Biochemist: What surface of the target, a DUF306 domain-containing protein from unclassified Acidobacteriota, does this nanobody cover? Here are the sequences.

Target: MNRLTRAAVLAAGLLLAAACDESLTRPSDIEGRTWRLVSLTRTGTASINVADPSRYTLRFADGGHVNVRSDCNTCGGAYSLTGTSFSIGALACTRAFCGDASLDADYTRALQTARSLARAGTELTIQCDGVVLRFQM

Starting nanobody: QVQLQESGGGLVQAGGSLRLSCAASGSISSFAVMGWYRQAPGKLRELVAAIFSDGSTFYADSVKGRFTISRDNAKNTVYLQMNSLKAEDTAVYYCNALEFGDDPNIDYWGQGTQVTVSS

Here is the predicted structure of the unmutated complex.
């Protein structure tokens, strides 16, 4: 009686441990949402934590368009996403001066060098040339 | 060369409305973005509102809900409808248009129109 009970418990335990679930991220999963920049990291330096993420945003609109808020400025452009390969075409940005402490220039320059994009839940990571941008939904 | 001409400024009482117009001498459909900036005496020029070629818009936090930017491609004109005007809206308002270029992008500015809001 004890050997059959132990075998049944092991079989049930193995079946429960074999349950896996993987969420697939699709390009459509990033559209229509506002992504807020929480950090900007240059290769070989400490991360810059963004004090007000609502002033540094990225929104993927219909038809392959991207809308950007960059502090006191706004930009528009086109994007492409194939798998994780990601790029933004030329950004057209307004030209206000946002102050010496602004990340305006850093943020828009990084976006124009974007190479890949990955979403994990409520987080979005964009790899740029020498820069990593991390966003929260 | 494209010329931008603003009109519709003037004196208005607080709580009133004005509609600014920016007429372009050429087609506005070729611009990536057009916008309104304002500058009060002793202050830096600030962005007020922008409209992109895809129709998307942006508003400064100080004017959101009170101002509306729009355009009419047939008339080659961009408008700024300003409602619920406040004394702090007093400024010279400038129209700007940006076309895509290789490097740098080419932009155009109007000469400005005065808006004065009396309390």
């Amino acid at each position: 009686m004890n050997r059959l009970t132990r075998a049944a418990v092991l079989a049930a335990g193995l079946l429960l441990a074999a349950a896996c679930d993987e969420s697939l991220t699709r390009p459509s999963d990033i559209e229509g949402r506002t992504w807020r920049l929480v950090s900007l990291t240059r290769t070989g330096t400490a991360s810059i934590n963004v004090a007000d993420p609502s002033r540094y945003t990225l929104r993927f609109a219909d038809g392959g368009h991207v809308n950007v808020r960059s502090d006191c400025n706004t930009c528009g452009g086109a994007y492409s996403l194939t798998g994780t390969s990601f790029s933004i075409g030329a950004l057209a940005c307004t030209r206000a001066f946002c102050g010496d402490a602004s990340l305006d220039a850093d943020y828009t320059r990084a976006l124009q060098t974007a190479r890949s994009l990955a979403r994990a839940g409520t987080e979005l990571t964009i790899q740029c040339d020498g820069v990593v941008l991390r966003f929260q939904m | 060369q494209v010329q931008l001409q603003e009109s519709g400024g003037g004196l208005v009482q607080a709580g009133g409305s004005l509609r600014l117009s920016c007429a372009a001498s050429g087609s506005i459909s070729s611009f990536a973005v057009m916008g309104w900036y304002r500058q009060a005496p002793g202050k830096l020029r600030e962005l007020v509102a922008a409209i992109f070629s895809d129709g998307s818009t942006f508003y400064a936090d100080s004017v959101k809900g009170r101002f509306t930017i729009s355009r009419d491609n047939a008339k080659n004109t961009v408008y700024l409808q300003m409602n619920s005007l406040k004394a702090e809206d007093t400024a010279v308002y400038y129209c700007n248009a940006l076309e895509f270029g290789d490097d740098p992008n080419i932009d155009y500015w109007g000469q400005g129109t005065q808006v004065t809001v009396s309390s």

Structural biologist: It covers several strands and their adjoining loops, chiefly target N67 to G76 and A90 to F97, where small residues lie alongside arginines. Numbering runs sequentially along each chain, without an antibody scheme. Every structure and binding outcome here is a prediction, with no measured affinity behind it.

Biochemist: The first design swaps F to L at position 100 and N to Q at position 105, both in CDR3. What happens?

Structural biologist: Computed binding goes down. L100 keeps the phenylalanine's contacts with target A90 and A92, but Q105 only grazes target R95, where N105 makes a backbone hydrogen bond. Binder D61 also loses its salt bridge to target R55. The start remains the current lead.

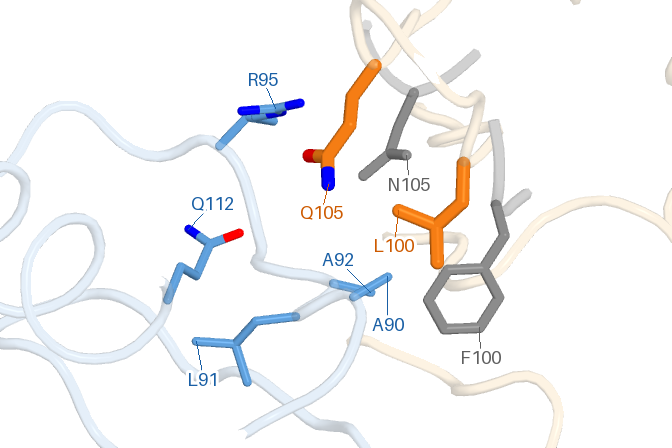
F to L at position 100 and N to Q at position 105 near target A90, A92 and R95, with old side chains gray, new ones orange and target residues blue. Here and below, any dashes link polar atoms that lie close in one sampled model; the description keeps to bonds found in a majority of the models.

Biochemist: What about V to Q at position 33 in CDR1, D to N at position 54 in CDR2, and L to E at position 98 in CDR3?

Structural biologist: That is predicted to bind far more weakly, and no reliable placement emerges. In the lead, L98 rests against target A92, while V33 and D54 only brush the target. A charge on that nonpolar spot may be costly, but the swaps can't be separated.

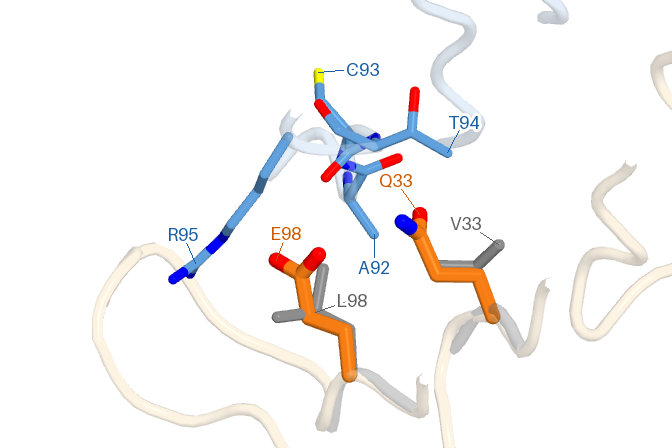
L to E at position 98 and V to Q at position 33, overlaid on the lead's pose by target A92 and T94.

Biochemist: And F to L at position 58 in CDR2, with F to I at position 100?

Structural biologist: The pair is computed to be unfavorable. I100 still meets target A90 and A92, but L58 touches only target T74, whereas the ring also reaches R69. An aromatic face suits arginine's flat, charged end, so that loss may matter.

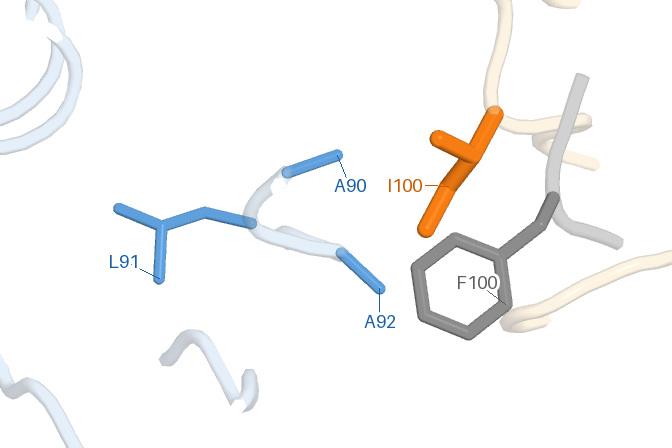
F to I at position 100 beside target A90, L91 and A92.

Biochemist: Suppose we swap F to P at position 100 and N to D at position 105.

Structural biologist: It is less likely to bind, by the model. P100 has no lasting target contact, leaving target A90 and A92 without the ring's cover. D105 gives up the backbone hydrogen bond to target R95 and forms no salt bridge in return.

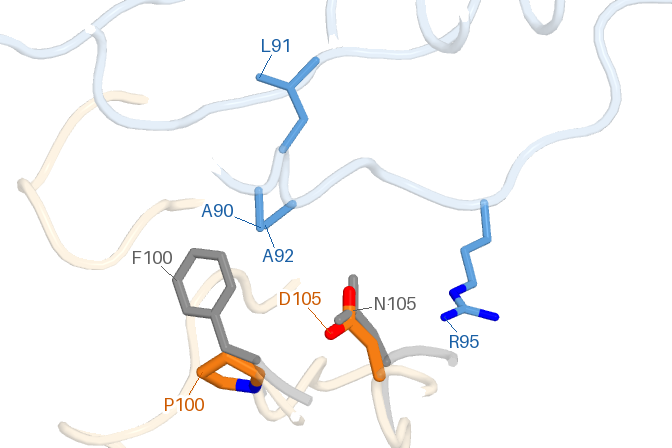
N to D at position 105 and F to P at position 100 near target A90, A92 and R95.

Biochemist: How about F to W at position 100, again with N to D at position 105?

Structural biologist: Computed binding drops sharply, and the binder finds no dependable pose. Only position 100 differs from the previous design, so tryptophan fares worse than proline beside D105. Its double ring may fit poorly over target A90 and A92.

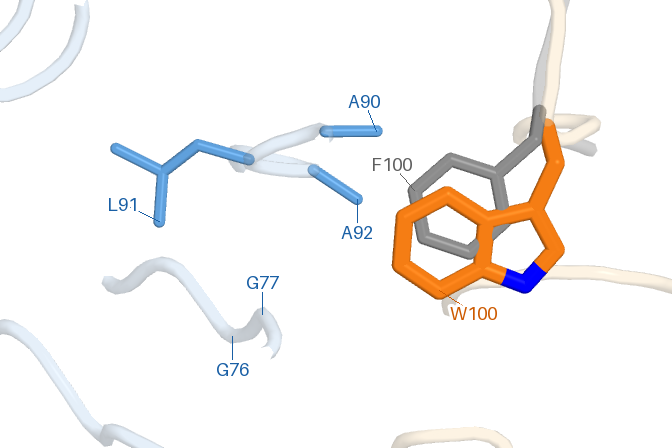
F to W at position 100, shown with target G77, A90 and A92.

Biochemist: Next is A to P at position 32 in CDR1, F to L at position 100, and N to Q at position 105.

Structural biologist: This design is predicted to bind more tightly and becomes the current lead. P32 settles against target G76, where A32 only skims A92. L100 extends to target G77 and L91, and Q105 lies along target A92, C93 and R95, hydrogen bonding to the C93 backbone.

Proline is the sole difference from the first design, so it earns the credit in this setting. Its rigid ring suits the exposed backbone of a glycine and may help seat CDR3.

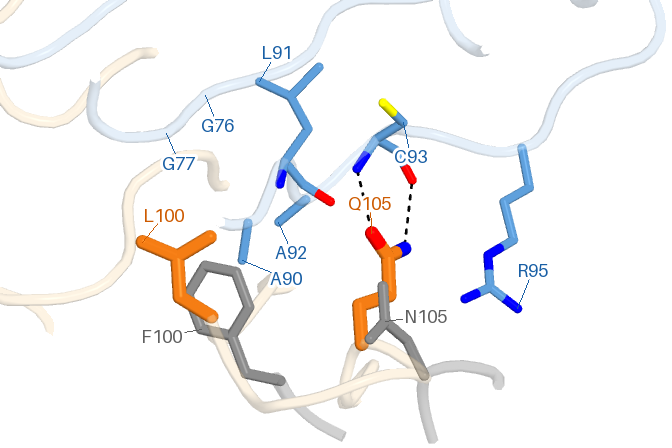
F to L at position 100 and N to Q at position 105 by target G77, A92, C93 and R95.

Biochemist: From there, what do P to Y at position 32 and Q to F at position 105 do?

Structural biologist: They are computed to be strongly unfavorable, with no trustworthy complex. Phenylalanine's side chain cannot replace glutamine's hydrogen bond to target C93, and tyrosine may crowd target G76, where proline fits. Either could be responsible.

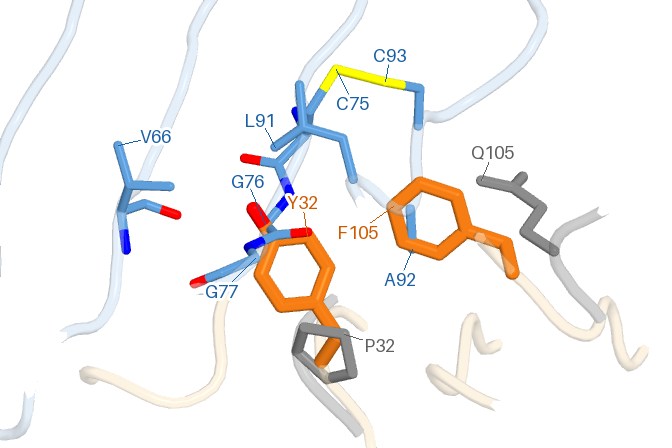
Q to F at position 105 and P to Y at position 32, superimposed on the lead's pose near target G76 and C93.

Biochemist: And D to S at position 54 with F to L at position 58?

Structural biologist: Binding becomes much less likely, by the model, and the placement is uncertain. In the lead, D54 hydrogen bonds to target N67 and F58 covers target R69, C72 and T74. Shortening both side chains plausibly loosens CDR2's grip.

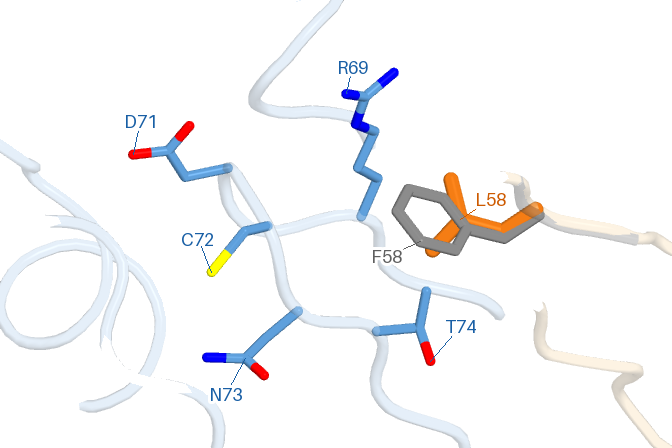
F to L at position 58, laid over the lead's pose beside target R69, C72 and T74.

Biochemist: What about L to Y at position 100 and D to G at position 102, both in CDR3?

Structural biologist: Computed binding goes up, making this the current lead. The contacts don't explain it: Y100 keeps only target G77, losing A90, L91 and A92, and neither residue at 102 holds on to the target. Glycine might ease the loop's turn, but that is conjecture.

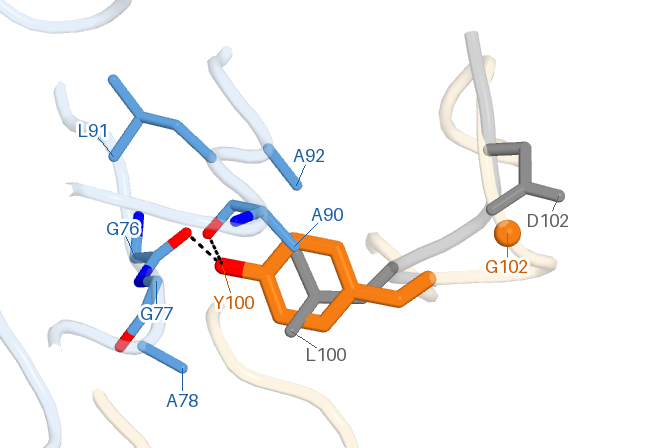
L to Y at position 100 and D to G at position 102 near target G77, A90 and A92.

Biochemist: Then S to D at position 56 in CDR2, and Y to L at position 100?

Structural biologist: The pair is computed to be favorable and gives us a new current lead, with G102 retained. L100 regains target A90 and L91, a good nonpolar match. D56 loses serine's hydrogen bond to target N67 and only skirts N67 and R59, though its charge may complement that arginine. Neither swap is tested alone.

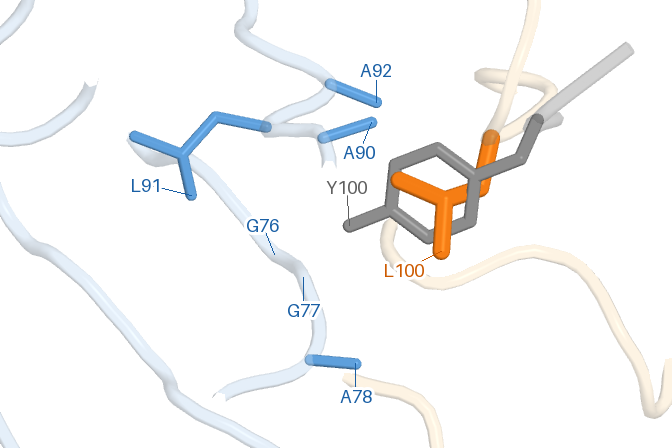
Y to L at position 100 beside target G77, A90 and L91.

Biochemist: Take A to P at position 50 in CDR2, D to N at position 56, and G to T at position 101 in CDR3.

Structural biologist: Predicted binding is far weaker. P50 and N56 gain contact with target T94 and N67 respectively, while T101 makes none that lasts. But binder P32 and V33 leave target G76 and C75. Proline within a strand, or losing a flexible glycine, could distort the binding face.

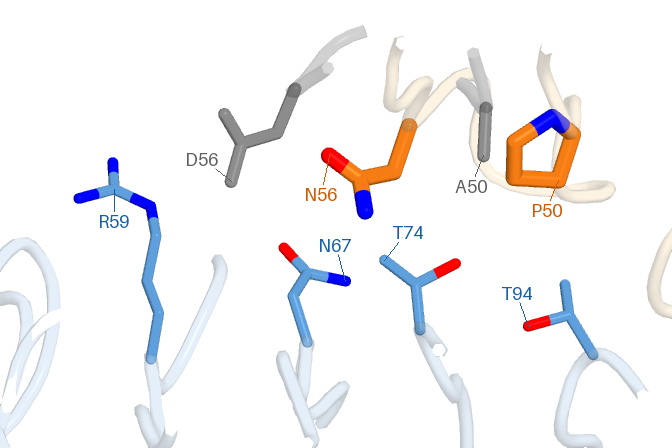
A to P at position 50 and D to N at position 56 with target R59, N67, T74 and T94.

Biochemist: What of A to G at position 50, F to G at position 52, and F to M at position 58, all in CDR2?

Structural biologist: Computed binding falls steeply. M58 keeps the ring's partners and adds target N73, and position 50 stays marginal. G52, however, cannot cover target N67 and T74 as phenylalanine does. The resulting gap is a plausible cause, and two glycines may also slacken the strand.

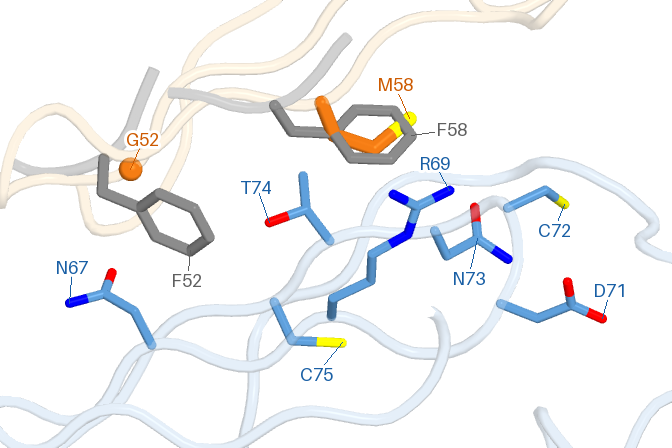
F to M at position 58 and F to G at position 52 near target N67, R69 and T74.

Biochemist: And P to V at position 32 with F to L at position 52?

Structural biologist: Predicted binding is about unchanged, so the current lead stays. V32 still meets target G76, and L52 keeps target N67 while losing T74. Binder D56 gains a hydrogen bond to N67 as Q105 loses one to target R95. These nonpolar substitutes seem adequate together.

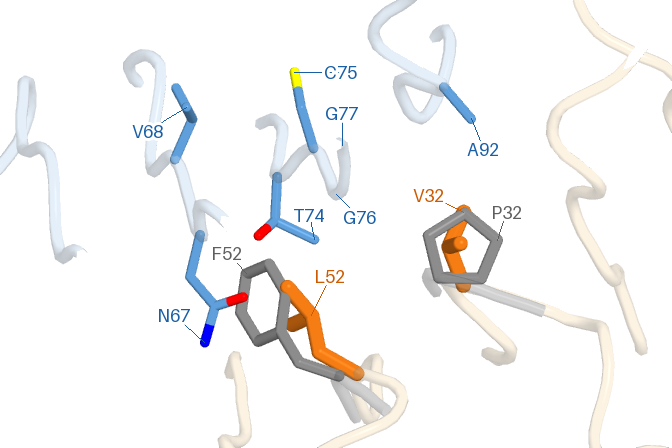
F to L at position 52 and P to V at position 32 by target N67, T74 and G76.

Biochemist: How do F to P at position 52, F to Y at position 58, and D to E at position 107 in CDR3 fare?

Structural biologist: The design is less likely to bind, by the model. E107 preserves the salt bridge to target R95, but P52 lets go of target N67 and Y58 of target T74. Binder D54 also loses its hydrogen bond to N67, suggesting that CDR2 sits less well.

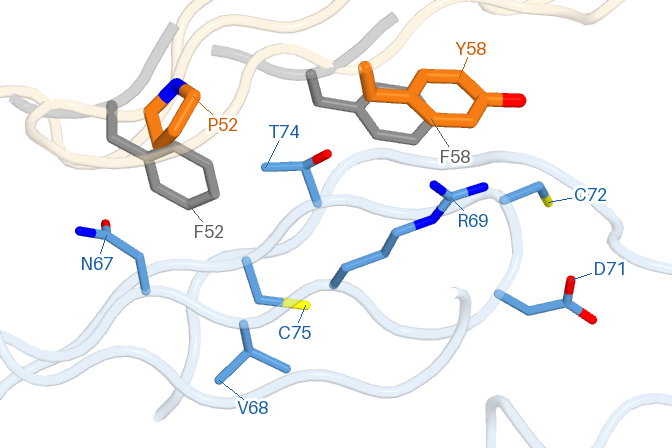
F to Y at position 58 and F to P at position 52 with target N67, R69 and T74.

Biochemist: Consider D to K at position 54, L to M at position 98, and L to T at position 100.

Structural biologist: That is computed to be very unfavorable. K54 turns to target H65, abandoning aspartate's salt bridge to R59 and hydrogen bond to N67, as one might expect of a positive charge near arginine. M98 keeps target A92 but loses C93 and T94, and the smaller, polar T100 has no stable contact.

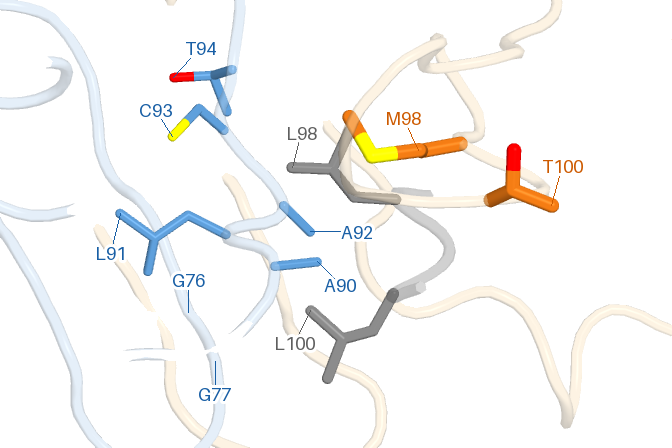
L to M at position 98 and L to T at position 100 near target A90, A92 and T94.

Biochemist: What happens with L to R at position 100 and Q to D at position 105?

Structural biologist: It is predicted to bind much more weakly, and in a different pose. R100 finds no consistent partner, and D105 ends up against target R59, losing glutamine's hydrogen bonds to C93 and R95. Charged groups probably suit this stretch of backbone and small side chains poorly.

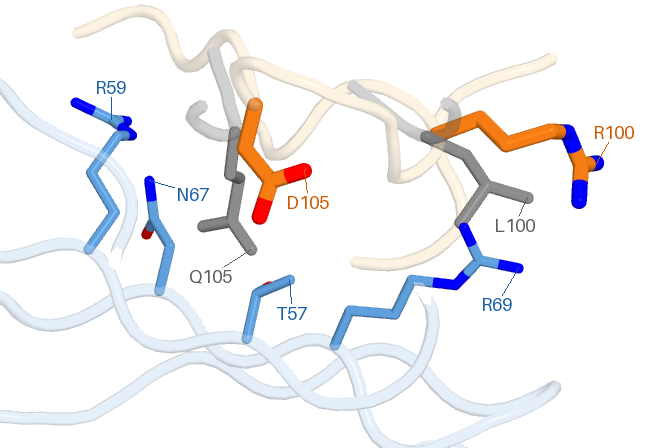
Q to D at position 105 and L to R at position 100, with the old binder laid onto the new pose near target R59, N67 and R69.

Biochemist: And V to I at position 33 with D to V at position 56?

Structural biologist: Computed binding goes down a long way. I33 meets target A92 in place of C75, and V56 leans on target N67. Binder P32 loses target G76, and D54 loses both R59 and N67. Extra bulk at 33 or a nonpolar group in that polar corner could each shift the loops.

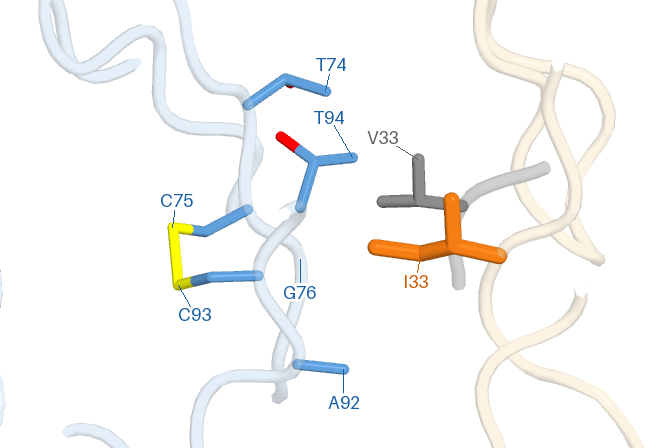
V to I at position 33 beside target C75, G76 and A92.

Biochemist: What about D to E at position 54 and L to I at position 100?

Structural biologist: The model finds it about as likely to bind, and the current lead stands. E54 keeps the hydrogen bond to target N67 and trades the R59 salt bridge for contacts with target A61 and H65. I100 retains only target A90. Preserving acidic and aliphatic character may be enough here.

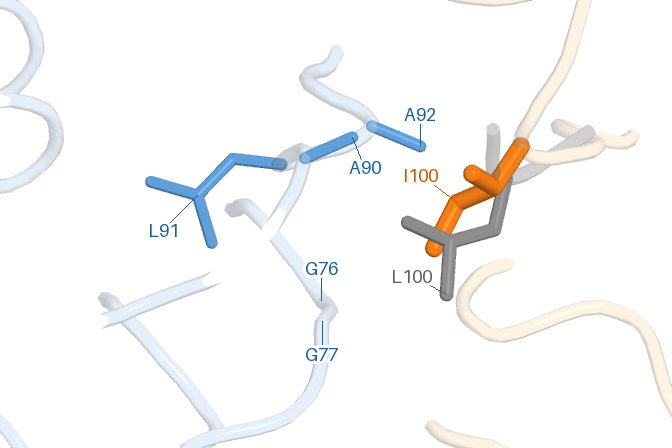
L to I at position 100 near target G77, A90 and L91.

Biochemist: Which design comes out best overall?

Structural biologist: The current lead, predicted to bind far more tightly than the start, with a confidently modelled interface. It carries A to P at position 32, S to D at position 56, F to L at position 100, D to G at position 102, and N to Q at position 105.

Final nanobody: QVQLQESGGGLVQAGGSLRLSCAASGSISSFPVMGWYRQAPGKLRELVAAIFSDGDTFYADSVKGRFTISRDNAKNTVYLQMNSLKAEDTAVYYCNALELGGDPQIDYWGQGTQVTVSS

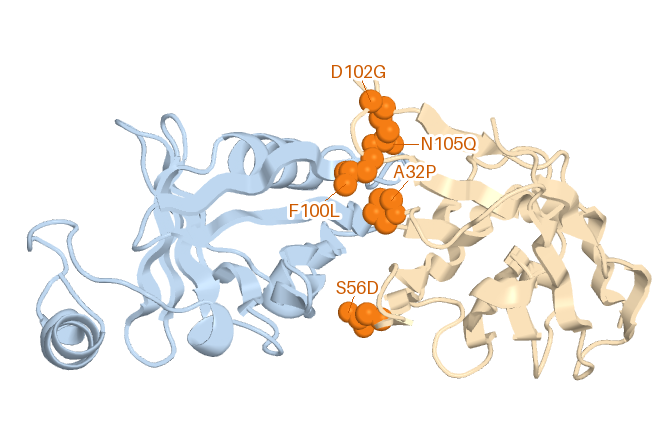
The whole final complex, with the target pale blue, the binder pale orange and side chains that differ from the start as orange spheres.

Biochemist: So what does this target want from a binder?

Structural biologist: The predictions favor nonpolar cover on its small residues: binder P32 on target G76, V33 on C75, L98 on A92 to T94, and L100 on G77, A90 and L91. Binder F52 covers target N67 and T74, and F58 covers R69, C72 and T74. Binder Q105 hydrogen bonds to the target's C93 backbone, while acidic D54, D61 and D107 pair with target R59, R55 and R95. In the unaltered framework, Y37 hydrogen bonds to target R95, and L44 and L47 meet target F97 and T94.

There seems to be latitude for valine at 32, leucine at 52, glutamate at 54, and isoleucine or tyrosine at 100. The predictions disfavor designs that remove the acid at 54, replace F58, shrink 52 to glycine or proline, put tryptophan at 100, or bring charges to 98, 100 or 105. Those swaps all come in combinations, so each warning is an inference.